Scientist: An arginine stands out in the loops of this site, surrounded by other basic residues. The target is a restriction endonuclease from Cyanobacteriota, and the binder is a 66-residue helical minibinder.

Target sequence: MLTKANEIYTLLIENQITKNQGDITFDFLNISIKINEKSAVGDLFQEWLAEWMRQQGIKFRIKQNSQEFPDFLLDEDSNTKDLLEIKTFYSSPNFDVANFEAYCDSLTKQAYRLDADYLIFSYDINNYKFQIKEVWLKKIWEITGKSKKYPIRCQAKRNVIYNIRPVAWYSARNKYKPFKSRLDFVTALHDTLMQYHITQEDSHNWLEKVKNNYWDHTQVEL

Starting binder: DEEKEKEIRELRIDFLFNVSMLIEEYDEIASNNGPGGLSIKEIKKFIYTFKKFYKKFKRNVKKVLQ

Co-folded model of the target and the binder:
């Protein structure tokens, strides 16, 4: 399917994003340093990507609160279609996909979020050289899967579920495979809610609410 | 060469992912146990599983470099 995110992905590959290396620098008062620090790479790269998209003539909008979902609105008019998220990782894909409770709650009102595109970059910093090693364009169900204890991999402590985290979608060797469909992902969220026991009534009705909201927004059966 | 370097990078990422999932599991166990954290039995099981992941990683790297 040719989405706006797919066009961006194709253009990144055509412009050899994985075949180049560069520097991260800070210049102030005639002192120039190279950065070999990983902690801010995601934010810096997202700023670089925004400027790169502008130079390519790609139209997009950013919400006033840059902390809000999504990172980019690729449709000139719609706030519900062509939603793009950016994720980066260095060693392994342990980024937080979403807060479990907030994401589940959002789907009862904003189920179009299920169709957001995730543009995912692995990077390396070696001897002060920055390099993008690989790029993926994925749906949320294509990067999440079950874990040993939960129907969807998540971080939990003291019976509180915090963040949904990805499986190793890129690895044939990993036993935790990504979900095969949007419905499988939503079903896994529902099963996890039932196991989590937020409230019995809210949890039982949640799946129907999400299905109805998805239909209301997309005219597509979940 | 470039293909071997890519394969070793993938093995490293896979190993680190498995370790991250193991840490996540034992963080949950520790939090559920309360202030005492992990028991000696739980620590030993963590160490055993970590060693198993590391041995597999080392074996796979050797295969690529041959």
């Amino acid at each position: 399917m040719l989405t706006k995110a797919n066009e961006i992905y194709t253009l990144l590959i055509e412009n050899q994003i994985t075949k180049n290396q560069g520097d991260i620098t800070f210049d102030f008062l005639n002192i120039s340093i190279k950065i070999n620090e990983k902690s801010a790479v995601g934010d810096l790269f997202q700023e670089w990507l925004a400027e790169w998209m502008r130079q390519q003539g790609i139209k997009f909008r950013i919400k006033q609160n840059s902390q809000e979902f999504p990172d980019f609105l690729l449709d000139e008019d719609s706030n519900t279609k062509d939603l793009l998220e950016i994720k980066t990782f260095y060693s392994s894909p342990n980024f937080d996909v979403a807060n479990f409770e907030a994401y589940c709650d959002s789907l009862t009102k904003q189920a179009y979020r299920l169709d957001a595109d995730y543009l995912i970059f692995s990077y390396d910093i070696n001897n002060y050289k920055f390099q993008i090693k690989e790029v993926w364009l994925k749906k949320i169900w294509e990067i999440t899967g079950k874990s040993k204890k939960y129907p969807i991999r998540c971080q939990a402590k003291r019976n509180v579920i915090y963040n949904i985290r990805p499986v190793a979608w890129y690895s044939a060797r990993n036993k935790y495979k990504p979900f095969k469909s949007r419905l499988d992902f939503v079903t896994a969220l529902h099963d996890t809610l039932m196991q989590y026991h937020i409230t019995q009534e809210d949890s039982h009705n949640w799946l129907e609410k999400v299905k109805n909201n998805y239909w209301d927004h997309t005219q597509v059966e979940l | 060469d470039e293909e071997k370097e890519k394969e070793i990078r993938e093995l490293r990422i896979d190993f680190l992912f498995n370790v991250s999932m193991l840490i996540e599991e034992y963080d949950e166990i520790a939090s559920n146990n309360g202030p005492g954290g992990l028991s000696i039995k739980e620590i030993k099981k963590f160490i055993y599983t970590f060693k198993k992941f590391y041995k597999k990683f080392k074996r796979n790297v050797k295969k690529v470099l041959q």

Colleague: That is target Arg153, which faces the binder's first helix. All structures and binding outcomes here come from a structure prediction model, not from measurement. Each design mutates the best binder so far, the template.

Scientist: What does Phe17Leu do?

Colleague: Predicted binding is weaker. Midway along the first helix, leucine still touches target Pro93, Val167 and Ala168, but trades Asn174 for Asn94, which loses its hydrogen bond to binder Ser20. Phenylalanine stays.

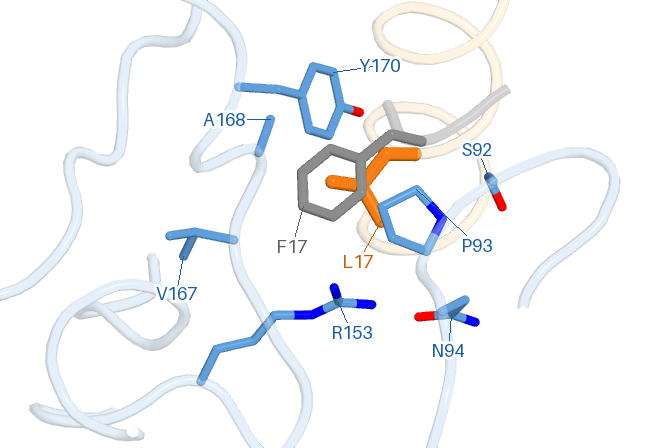
Phe17Leu, with the old side chain gray, the new one orange, and target residues including Pro93, Val167 and Ala168 blue. The close-ups each come from a single predicted structure, whose polar contacts are dashed; the description keeps to bonds found in a majority of the models.

Scientist: And Glu2His?

Colleague: It is predicted to be neutral. Near the binder's N-terminus, neither side chain holds a lasting target contact, and the template stands.

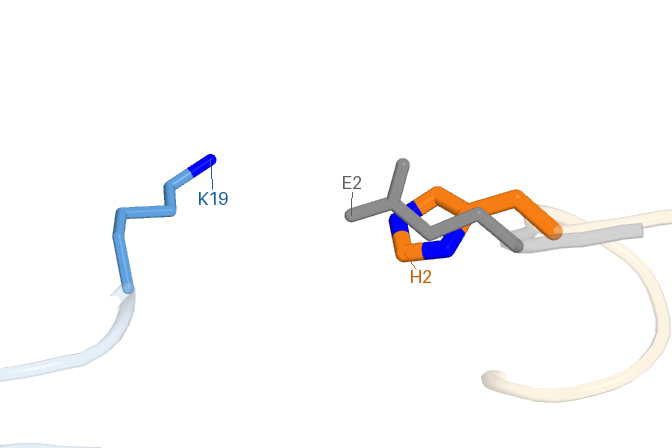
Glu2His beside target Lys19.

Scientist: How about Leu16Met + Ser20Gly?

Colleague: Predicted binding is improved, making this the template. Methionine, like leucine, only grazes target Ser91 and Ser92, while glycine gives up the hydrogen bond to Asn94. Elsewhere, binder Arg12 gains a salt bridge to target Asp124 and Ile13 meets target Phe89. The helix may settle better, but neither mutation can be credited alone.

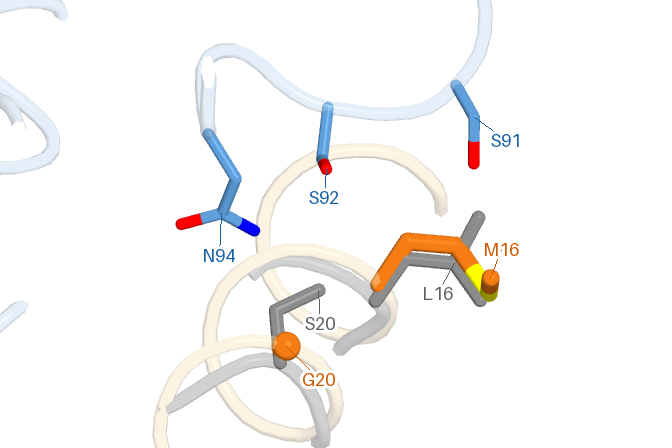
Leu16Met + Ser20Gly with target Ser91, Ser92 and Asn94.

Scientist: What about Glu24His + Asn32Asp?

Colleague: Predicted binding is far weaker, with no reliable placement of the binder. In the template, Glu24 pairs with target Arg153 and Arg165, and Asn32 hydrogen-bonds to the Arg158 backbone. Mostly neutral histidine probably cannot replace those salt bridges, though either mutation could contribute.

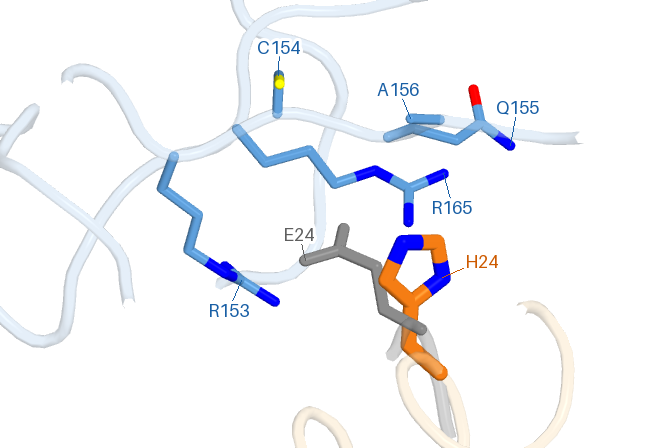
Glu24His with target Arg153, Gln155 and Arg165.

Scientist: And Ser31Glu?

Colleague: It is predicted to be strongly deleterious. Glutamate still lies against target Lys157 and gains a salt bridge to Arg158, but loses serine's hydrogen bond to that arginine's backbone. A small hydrogen-bond donor may suit this loop better than added charge.

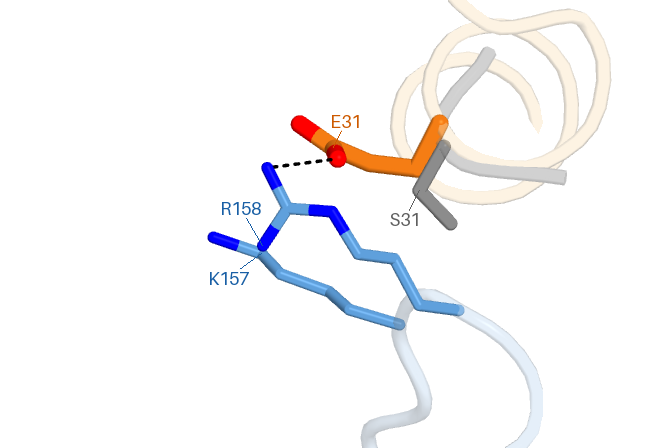
Ser31Glu beside target Lys157 and Arg158.

Scientist: How does Phe17Val + Glu28Met fare?

Colleague: Predicted binding is greatly reduced, and the pose is uncertain. Valine shrinks the group resting on target Pro93, Val167 and Ala168. Methionine lacks the carboxylate that pairs with target Lys149 and hydrogen-bonds to Tyr150. Either loss could matter.

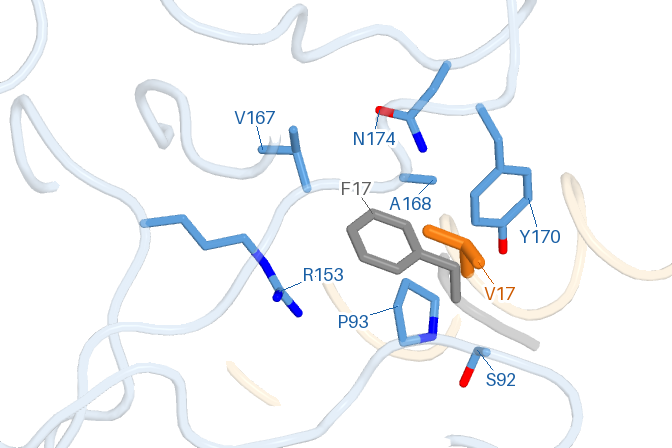
Phe17Val among target Pro93, Val167 and Ala168.

Scientist: What of Phe17His + Glu24Asp + Glu28Gln + Asn32Asp?

Colleague: Much weaker binding is predicted, without a dependable pose. The design makes a packing residue more polar, shortens one acid, neutralizes the partner of target Lys149 and removes a donor to the Arg158 backbone. Their effects cannot be separated.

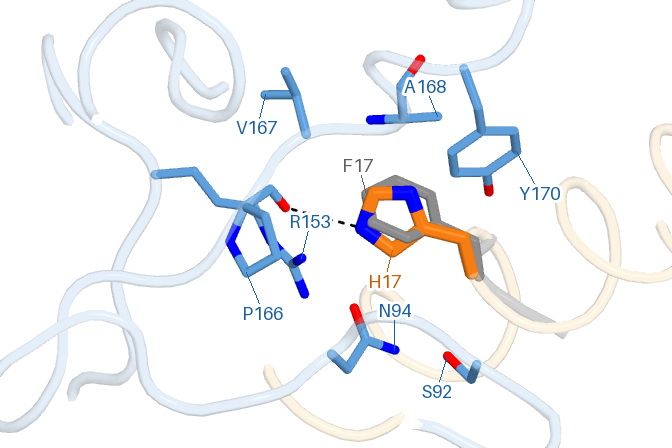
Phe17His near target Asn94, Val167 and Ala168.

Scientist: And Ile13Asn?

Colleague: Predicted binding is essentially unchanged, so isoleucine stays. Packing against target Phe89 and Tyr170 gives way to a hydrogen bond with Ser91, suggesting that this spot accepts polar as well as nonpolar contacts.

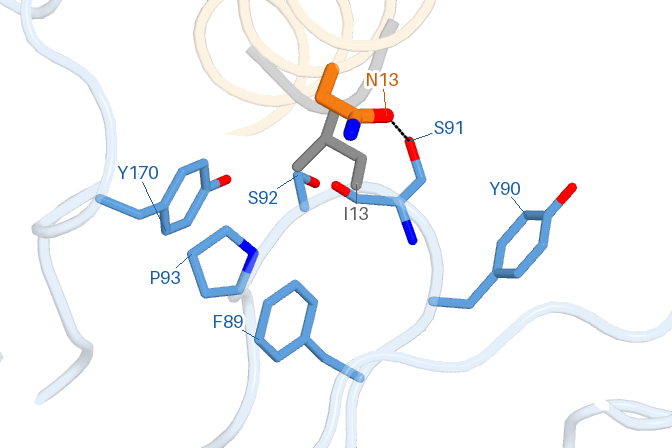
Ile13Asn with target Phe89, Ser91 and Tyr170.

Scientist: What happens with Asp14Pro + Glu28Arg?

Colleague: The pair is predicted to be highly deleterious, and the binder's position is unresolved. Asp14 normally hydrogen-bonds to target Tyr170 and Ser171 and pairs with Arg173. Proline cannot do that and may distort the helix, while arginine puts positive charge near target Lys149.

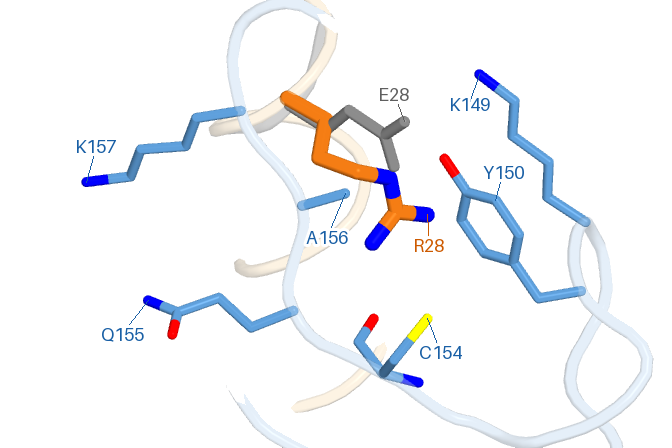
Glu28Arg laid onto the template's pose, near target Lys149, Tyr150 and Ala156.

Scientist: And Leu11Phe + Phe17Asp + Glu24His + Glu25Asp?

Colleague: Predicted binding is far weaker, with no trustworthy pose. Charge enters a largely nonpolar patch at position 17 and disappears beside the target arginines at 24. Both are plausible causes, but the partners of target Arg173 and Lys148 change too.

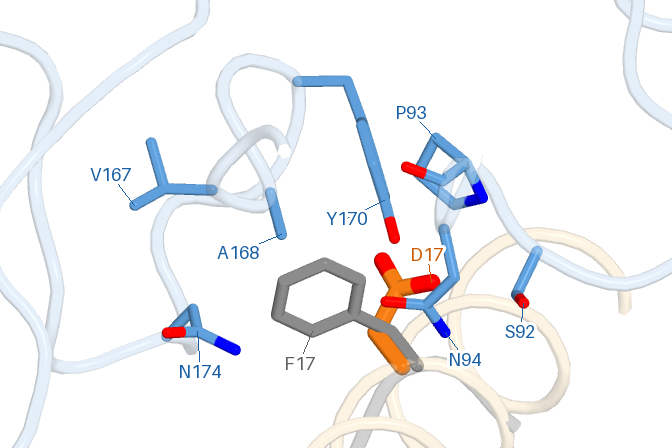
Phe17Asp laid onto the template's pose, near target Pro93, Val167 and Ala168.

Scientist: How about Arg9Leu + Phe17Asp + Met21Arg + Glu24Asp?

Colleague: Predicted binding is sharply reduced, and no clear pose emerges. Leucine cannot reproduce Arg9's polar bonds to target Ser122 and Asp124. Met21 lies against target Arg153 and Tyr176, where arginine could be repelled. Both new aspartates may also contribute.

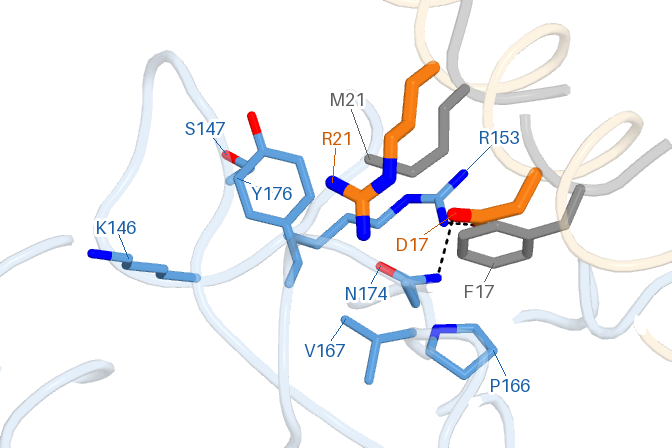
Phe17Asp + Met21Arg with target Arg153, Val167 and Tyr176.

Scientist: What does Ile13Tyr do?

Colleague: Predicted binding is stronger, and this becomes the template. Tyrosine keeps target Phe89 and Tyr170, reaches Ser91 and Pro93, and takes over the hydrogen bond to Ser122 from binder Arg9. Its ring and hydroxyl seem to combine packing and polar bonding, which isoleucine and asparagine largely offer separately.

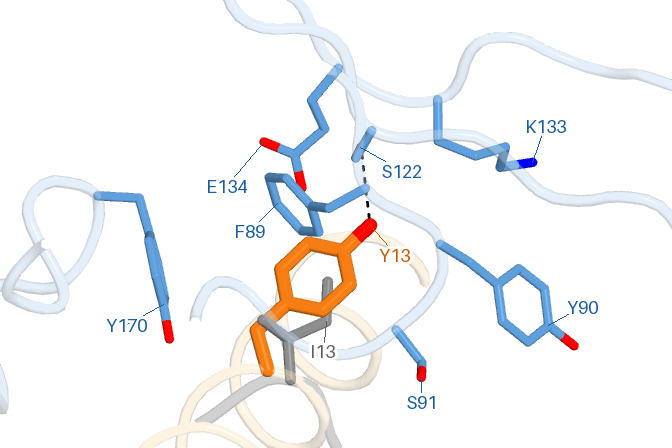
Ile13Tyr among target Phe89, Ser91, Ser122 and Tyr170.

Scientist: And Met16Leu + Met21Glu + Asn32Val + Lys51Glu?

Colleague: Together they are predicted to be strongly deleterious. Leu16 loses target Ser92 and Asn94. Glu21 gains a salt bridge to target Arg153 but leaves Ser147 and Tyr176, and Val32 drops the bond to the Arg158 backbone. Position 51, on the second helix, has no stable contact either way. The losses apparently outweigh the gains.

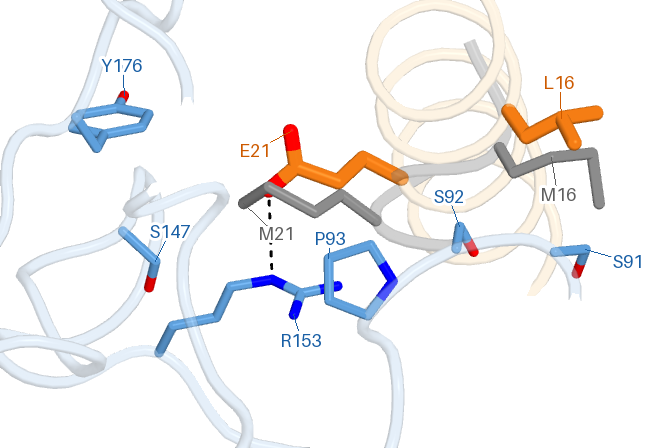
Met16Leu + Met21Glu with target Ser91, Ser92, Arg153 and Tyr176.

Scientist: What about Phe17Leu on this template?

Colleague: Predicted binding is much weaker. Leucine retains target Pro93, Val167 and Ala168, but binder Met16 loses its backbone bond to target Asn94, and Met21 loses target Ser147 and Tyr176. The shape at position 17 may affect how its neighbors sit.

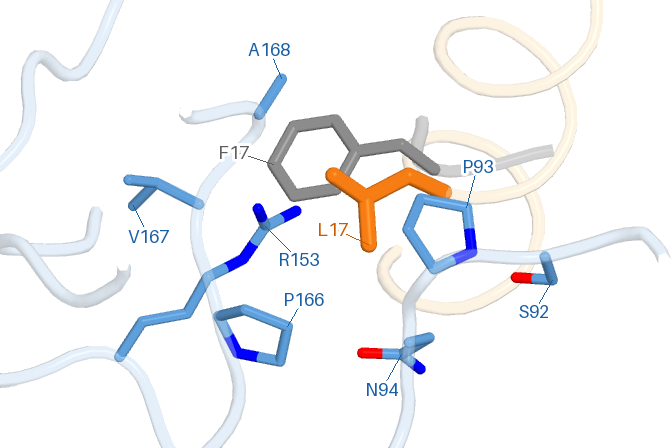
Phe17Leu with target Pro93, Asn94, Val167 and Ala168.

Scientist: How does Glu10Val + Glu24Asp + Asp27Glu + Thr49Glu fare?

Colleague: Predicted binding is improved, and all four enter the template. Val10 still touches target Tyr170 while removing a negative charge near Glu134, plausibly easing repulsion. Asp24 keeps the salt bridges to target Arg153 and Arg165. Glu27 only brushes the target, and Glu49, on the second helix, makes no lasting contact. No mutation's share is isolated.

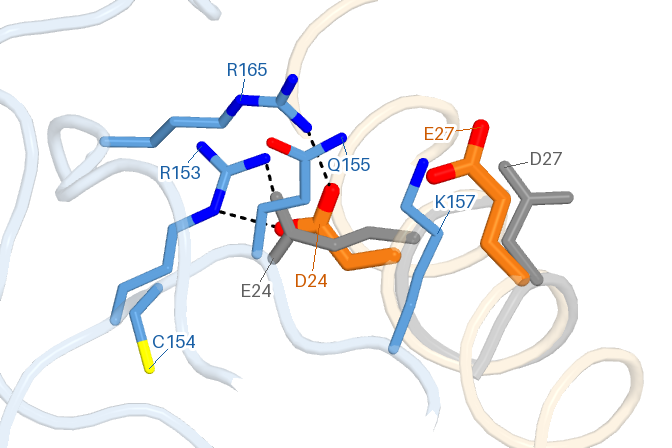
Glu24Asp + Asp27Glu with target Arg153, Gln155, Lys157 and Arg165.

Scientist: And Phe17Ile?

Colleague: It is predicted to be neutral, so phenylalanine stays. Isoleucine keeps target Val167 and exchanges Ala168, Asn174 and Tyr176 for Pro93 and Tyr170. A ring therefore seems unnecessary, though the contacts don't explain why isoleucine is tolerated and leucine is not.

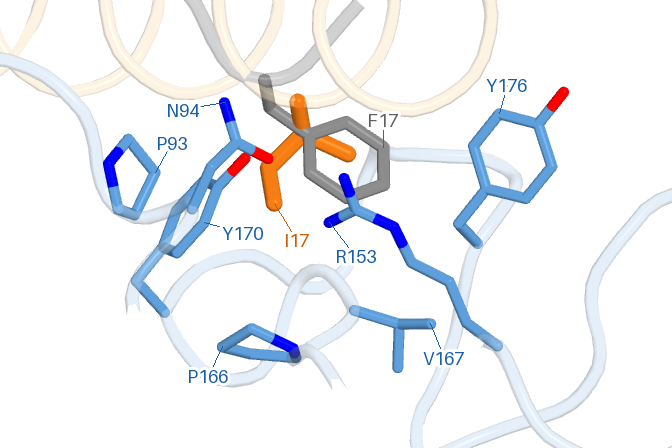
Phe17Ile among target Pro93, Val167, Tyr170 and Tyr176.

Scientist: Which design is best overall?

Colleague: The one carrying Glu10Val + Ile13Tyr + Leu16Met + Ser20Gly + Glu24Asp + Asp27Glu + Thr49Glu. Its predicted binding is far stronger than the starting binder's, and its interface is modelled with confidence.

Final binder: DEEKEKEIRVLRYDFMFNVGMLIDEYEEIASNNGPGGLSIKEIKKFIYEFKKFYKKFKRNVKKVLQ

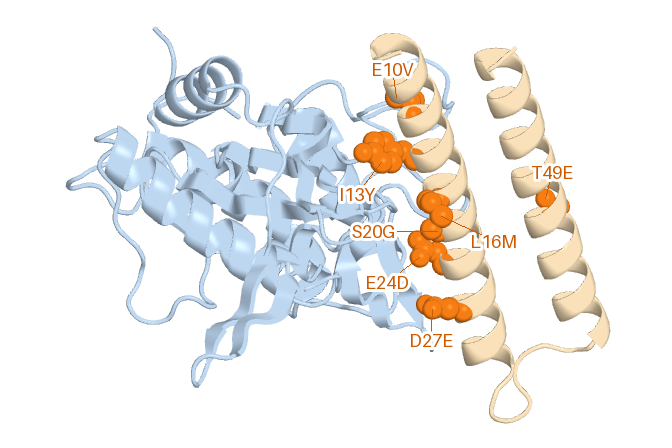
The final complex, with the target pale blue, the binder pale orange and side chains differing from the start as orange spheres.

Scientist: So what does this target want from a binder?

Colleague: The predictions favor a helix with a packing stretch followed by an acidic one. Tyr13 has the clearest support, lying against target Phe89 and Tyr170 and hydrogen-bonding to Ser122. Position 17 suits phenylalanine or isoleucine, and position 31 favors serine, bonded to the target's Arg158 backbone.

With less certainty, contacts and combined mutations favor methionines at 16 and 21, glycine at 20 and an uncharged residue at 10. They also favor Asp14 beside target Tyr170 and Ser171, an acid at 24 for Arg153 and Arg165, and acids at 25 and 28 for Lys148 and Lys149.

The predictions argue against leucine at 17 and glutamate at 31 and, more tentatively, against proline at 14, charge at 17 or 21, and losing Asn32 or the acids at 24 and 28.